A minibinder against an outer membrane efflux protein

A phenylalanine sits on a helix of our target, an aromatic ring among charged and polar neighbours. The target is an outer membrane efflux protein from Rhodopirellula, possibly just one domain of it.

Here is the target sequence: MVLLAMTFAFTANSDEPTEEKSALSFNTSDIGKELLDTLADSYELRFQEYRSGRSGPARLLEINRELYEQQRESVAADQRLIVAEQFLARAKEINAIAEIHLKHGTGTRMDLLDTRASQLRATIELENVAAL

And here is the starting minibinder, 90 residues long: MIREYRFGPITYIVIIDQDDFGDNEYFVRVRVRVEDEEGNLINYFFFSFPSDRPLSDDELEDLARDGLDYVRDRVDDYIDDFFRDLRRSR

Structure prediction before any mutation:
Amino acid sequence: MVLLAMTFAFTANSDEPTEEKSALSFNTSDIGKELLDTLADSYELRFQEYRSGRSGPARLLEINRELYEQQRESVAADQRLIVAEQFLARAKEINAIAEIHLKHGTGTRMDLLDTRASQLRATIELENVAAL
Amino acid sequence: MIREYRFGPITYIVIIDQDDFGDNEYFVRVRVRVEDEEGNLINYFFFSFPSDRPLSDDELEDLARDGLDYVRDRVDDYIDDFFRDLRRSR
């Protein structure tokens, strides 16, 4: 059950004009959109902290996973492949930066291994999604 | 670089960054935010690839258009399904 200012209602949808947003969307959809926006913004802020070397990758890896999970639940089944590809793309970038940090002495081998493991998990997830 | 494109009720915001890590190591990041008329994020796409040289302004413009076109093909189908699901959930 749903959102918009739904004094409009809980009337049966079959009688409402199609141009009206189905109104009370509630609300799970509205919360899901807010969560997606929050995770995307959080990912970008954490990415900047990580890229600059002000933080390690651990929280960014968690946010990458959470963002993926929210996207996966928000799209139709035939779009889950592209969402899994996006998850892997972000994991690859995080690992590539860990390699650069290690080369420049500003990161640790533990960070490199953690980001590599995350990239491998995202690869497995993509393979699993592609097999469906 | 930031470009905004509007098609009906949907706005696409394409953001391209080139990160220079030195030693001819660059990462080009393309982010596409898909927003409804109220500014709510409907979806978010990310593409990243390495480069051994910076991309020219013309190459960045081409990349922005390619990213937009790729995402639009996916989003048009997604938006139709998304609104149908909202109506049924009520």

That phenylalanine is the target's Phe47. All the structures and binding effects that follow were computed from models, and none was measured. The starting design had no reliable placement on the target. Each variant was made by editing the best design so far and was then compared with it.

We begin with Y78F, which removed the hydroxyl from a binder helix tyrosine that had no dependable contacts. The edit was predicted to be neutral and was dropped. The binder still found no settled position, so there was no interface to interpret.

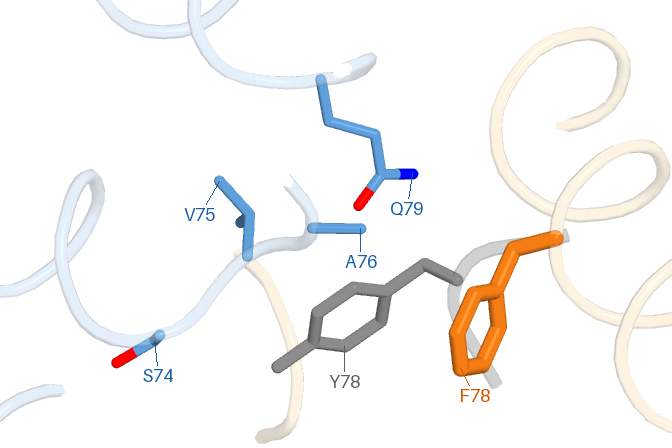
Y78F near target Val75 and Gln79, with the old side chain in gray, the new one in orange and target residues in blue. Only one of the repeated predictions is pictured each time, with dashes for its possible hydrogen bonds; the discussion ignores those that don't recur across predictions.

R29W replaced an arginine on the binder's third strand, likewise without defined partners. The modelled interaction was about as strong as before, and the arginine stayed. The tryptophan did settle against the target's Phe47, Arg51, Glu93 and Ile97, but a plausible set of contacts did not amount to a gain.

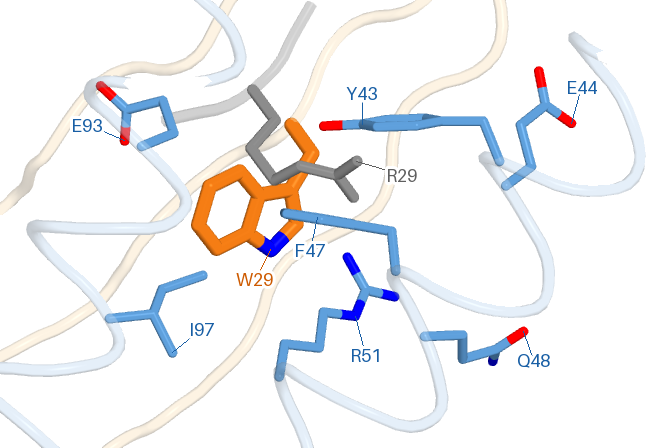
R29W with target Phe47, Arg51, Glu93 and Ile97.

Next came D19Y, at an aspartate on the second strand, still in a binder with no firm placement. The modelled interaction got stronger, and this became the best design so far. Tyr19 lay against the target's Phe47, Gln48 and Arg51 and hydrogen bonded to Gln48. Tyrosine probably suits this mixed patch because it offers both a broad ring and a polar group.

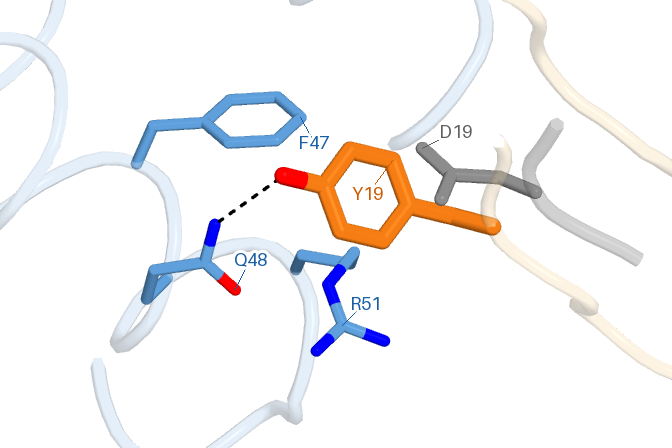
D19Y with target Phe47, Gln48 and Arg51.

R29L edited an arginine that now formed salt bridges with the target's Glu44 and Glu93 and leaned on Phe47 and Glu93. The prediction was strongly deleterious, and the edit was discarded. The binder no longer had a reliable placement. Leucine likely offers neither the charge to pair with the glutamates nor the reach of arginine or tryptophan.

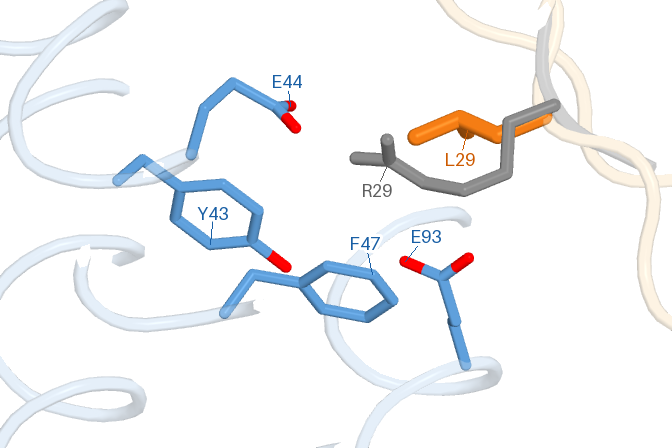
R29L laid onto the earlier pose, with target Glu44, Phe47 and Glu93.

F21Y added a hydroxyl to a second-strand ring that touched the target's Arg51, Ile97 and Ile100. It came out neutral in the prediction and was not kept. The binder shifted, bringing its Tyr78 against target Gln79, but the edited ring kept the same partners. The hydroxyl apparently had little to add.

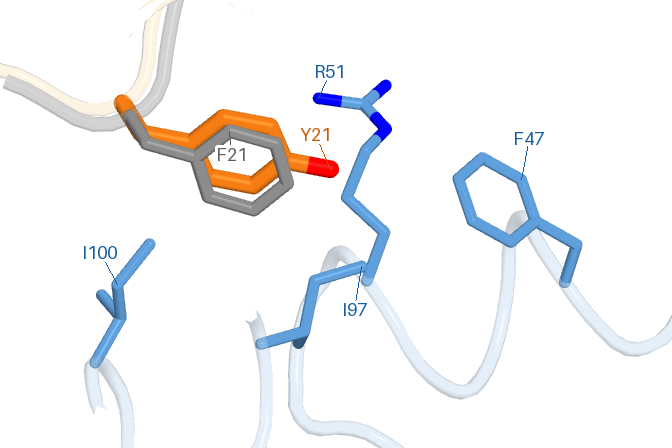
F21Y with target Arg51, Ile97 and Ile100.

F46Y made the same chemical change on the fourth strand, where the phenylalanine rested on the target's Ala89 and Arg90. The modelled interaction got much stronger, and the edit was carried forward. Tyr46 lay against target Tyr43 and Arg90 and hydrogen bonded to Glu44. The binder also moved: its Asp23 and Glu25 reached target His104 and its Phe27 met Ile97, while some contacts of its Phe21, Arg29 and Ile42 lapsed. The gain may reflect this new seating as much as the hydrogen bond.

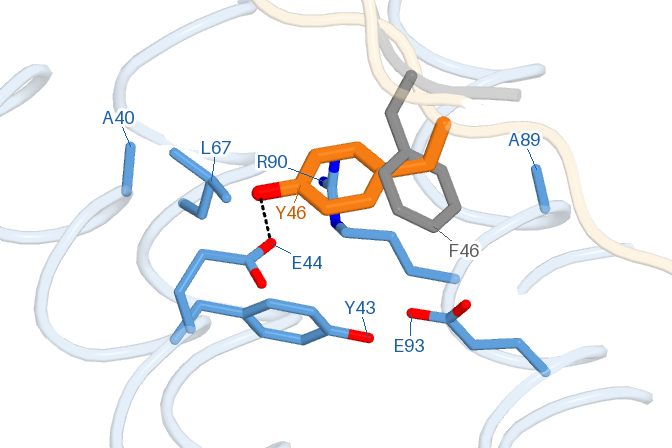
F46Y with target Tyr43, Glu44, Ala89 and Arg90.

F27L exchanged a third-strand ring that covered the target's Glu93, Ala96 and Ile97. This was predicted to be deleterious, so the phenylalanine stayed. Leucine reached only Ile97, and as the binder shifted, its Tyr46 lost the hydrogen bond to target Glu44. A smaller hydrophobic side chain seems unable to span this stretch of helix.

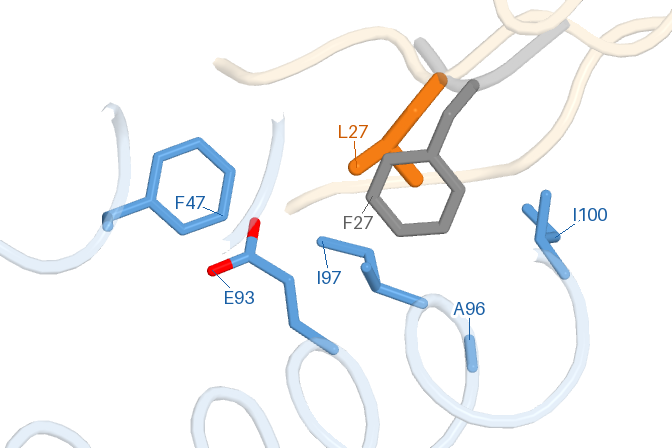
F27L with target Glu93, Ala96 and Ile97.

In the binder's helix, R74P replaced an arginine that lay against the target's Ile82. The modelled interaction weakened, and the variant was set aside. Proline made no lasting contact with the target. Losing the long side chain is one likely cause, and proline, which lacks a backbone NH, may also have strained the helix.

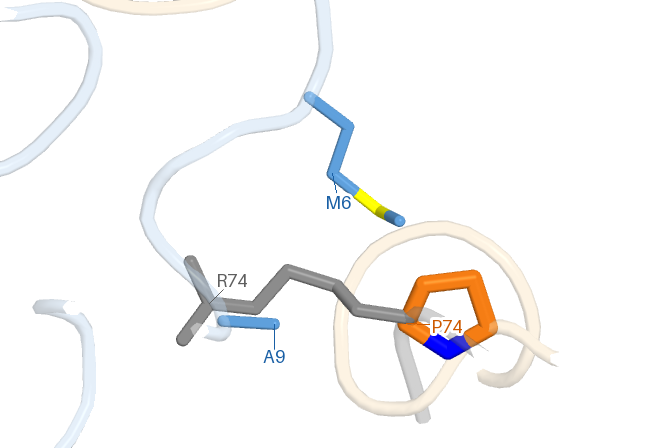
R74P with target Met6 and Ala9.

Y46E put an acid in place of the tyrosine that touched target Tyr43 and Arg90 and hydrogen bonded to Glu44. The predicted effect was deleterious, and Tyr46 was retained. The glutamate gave up those contacts and sat near the target's Glu93, a probable source of repulsion. A new salt bridge from binder Arg74 to target Glu85 evidently did not compensate.

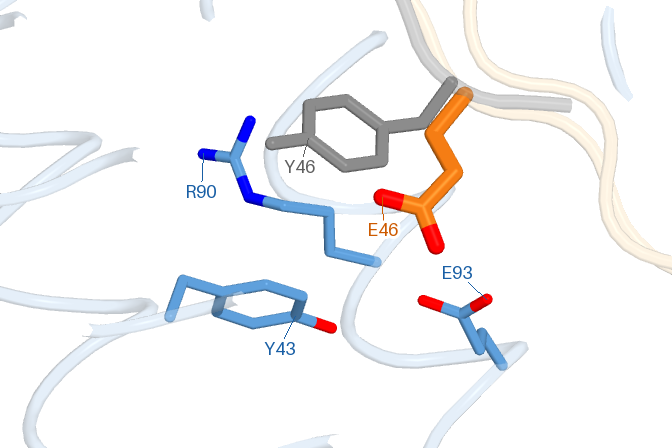
Y46E with target Tyr43, Arg90 and Glu93.

R29N+Y46L changed both the arginine paired with target Glu44 and Glu93 and the tyrosine lying on target Tyr43 and Arg90. The modelled interaction got far weaker, and neither edit was kept. The binder could no longer be placed with confidence. We cannot divide the loss between the edits, although it resembles what happened when leucine alone replaced Arg29.

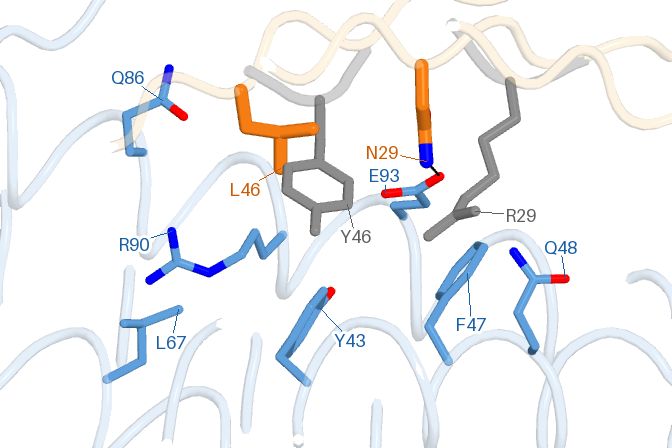
R29N+Y46L with target Tyr43, Phe47, Arg90 and Glu93.

N43Q lengthened a fourth-strand asparagine that hydrogen bonded to the target's Gln71. It was predicted to be beneficial and joined the best design so far. Glutamine made the same bond, while the binder shifted and its Ser48 lost a hydrogen bond to target Glu93. These contacts do not explain the gain.

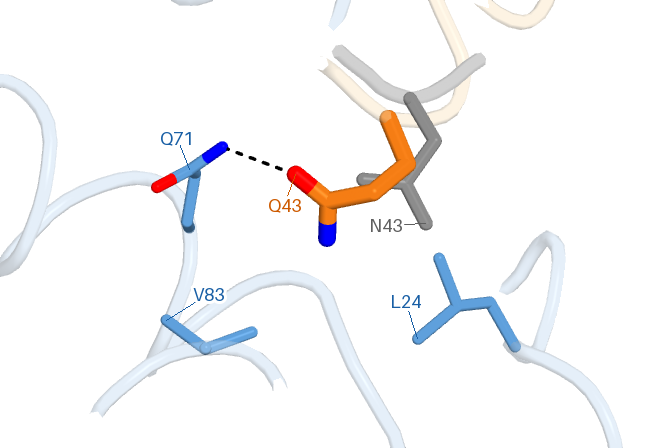
N43Q with target Gln71 and Val83.

R74H changed the helix arginine, which by now only grazed the target's Ile82. A weaker modelled interaction resulted, and the arginine remained. Histidine touched Ile82 and made a backbone hydrogen bond with target Gln79. But the binder moved, its Asp23 and Glu25 left target His104, its Phe27 left Ile97, and its Asp17 approached the like charge of target Glu44. Those distant costs probably outweighed the new contacts.

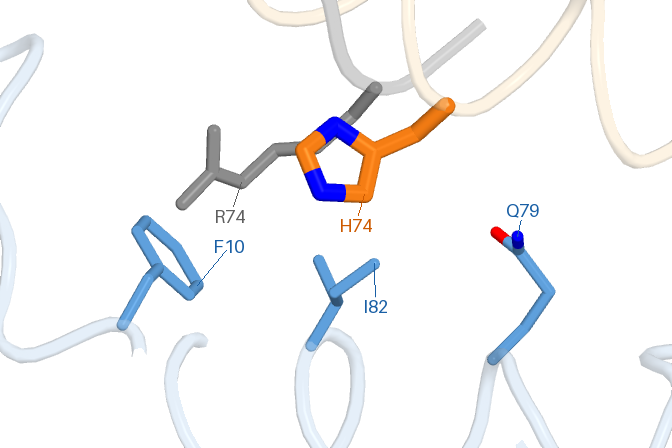
R74H with target Gln79 and Ile82.

E25D shortened a third-strand glutamate that touched the target's Ile100, formed a salt bridge with Lys103 and hydrogen bonded to His104. The modelled interaction strengthened, and the edit was adopted. Aspartate kept the salt bridge and hydrogen bond, and nestled against Lys103 and His104 instead of Ile100. The shorter acid may hold these partners more snugly.

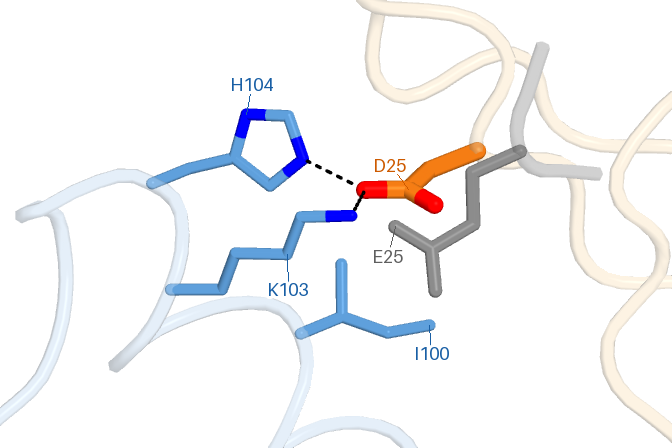
E25D with target Ile100, Lys103 and His104.

Q43M replaced the binder's glutamine, which at this stage only brushed the target's Gln71, Val75, Gln79, Ile82 and Val83. The prediction was neutral, so glutamine stayed. Methionine lay against Gln71 and Val83, and the binder's Tyr46 and Ser48 regained hydrogen bonds to target Glu44 and Glu93. Why these additions brought no advantage is unclear.

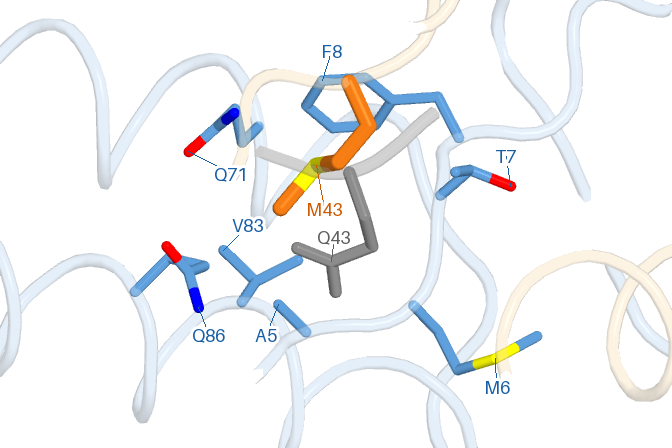
Q43M with target Gln71, Val83 and Gln86.

D73R+D77G replaced two aspartates in the binder's helix, neither in steady contact with the target. Together the edits were predicted to be beneficial, and both were carried forward. The new residues made no steady contact either, although the binder shifted and its Gln43 came to rest on target Ile82. Less negative charge might help against a site with several acids, but that is conjecture, and neither edit can be credited alone.

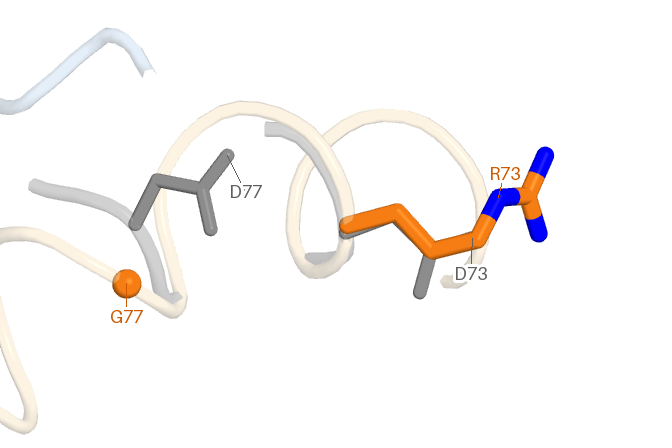
D73R+D77G, with no target residue close enough to be drawn.

V30I enlarged a third-strand valine that had no lasting contact with the target. The modelled interaction was essentially unchanged, and the edit was left out. Isoleucine also stayed clear of the target, which probably explains why the extra carbon mattered so little.

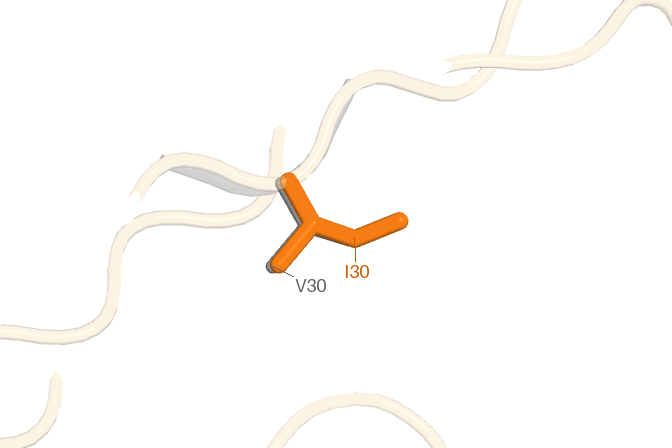
V30I, with no target residue near enough to be shown.

N40R replaced a binder loop asparagine that lightly touched the target's Lys33 and Asp37. It was predicted to be neutral and was not adopted. Arginine formed a salt bridge with target Asp30 but lay against the positively charged Lys33, and binder Gln43 lost contact with target Ile82. The gain and the costs may have cancelled.

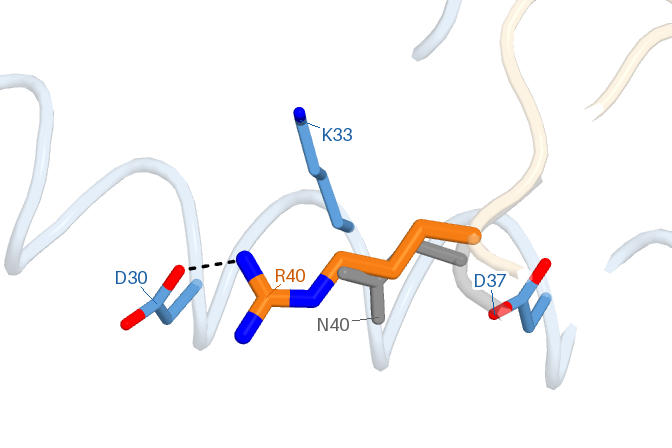
N40R with target Asp30, Lys33 and Asp37.

The best design overall therefore carried D19Y+E25D+N43Q+F46Y+D73R+D77G. Its modelled interaction was far stronger than that of the starting design, and its interface was predicted with confidence.

Here is its sequence: MIREYRFGPITYIVIIDQYDFGDNDYFVRVRVRVEDEEGNLIQYFYFSFPSDRPLSDDELEDLARDGLDYVRRRVDGYIDDFFRDLRRSR

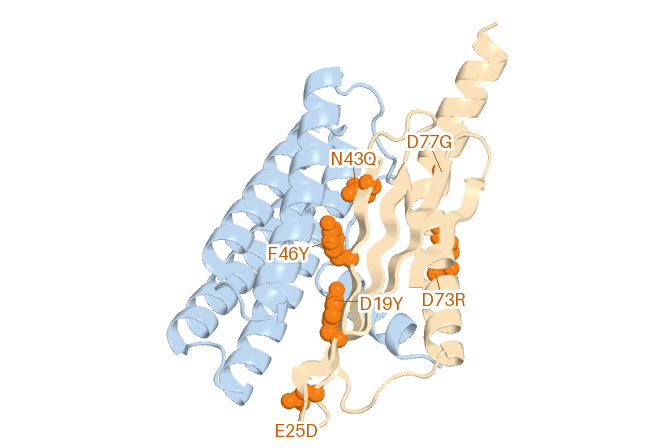
The final complex, with the target in pale blue, the binder in pale orange and the side chains that differ from the start as orange spheres.

So what did this target want from a binder? The predictions favored a sheet laid against its helices, with aromatic rings around a well-placed positive charge. That charge was binder Arg29, which paired with target Glu44 and Glu93 and leaned on Phe47. Tyrosine was favored at binder position 19, against target Phe47, Gln48 and Arg51, and at position 46, against target Tyr43 and Arg90, although its hydrogen bond to Glu44 did not persist. Binder Phe27 covered target Glu93, Ala96, Ile97 and Ile100, while position 21 accepted phenylalanine or tyrosine.

Toward the edges, the predictions favored a short acid at binder position 25 for target Lys103 and His104, glutamine or methionine at 43, and arginine at 74, which finished beside target Ile82 and Glu85. The pair of Arg73 and Gly77 in the binder helped without steady contact. Other contacts were never tested by edits: binder Arg31 and Arg33 paired with target Glu44 and Asp37, and binder Phe47, Phe49, Leu63 and Tyr70 covered the hydrophobic patch of target Leu3, Leu4 and Phe8.

The predictions argued against leucine at binder positions 27 and 29, an acid at 46 near target Glu93, and proline or histidine at 74. They also favored judging each edit across the whole interface, since a new local contact could come at the price of others far away.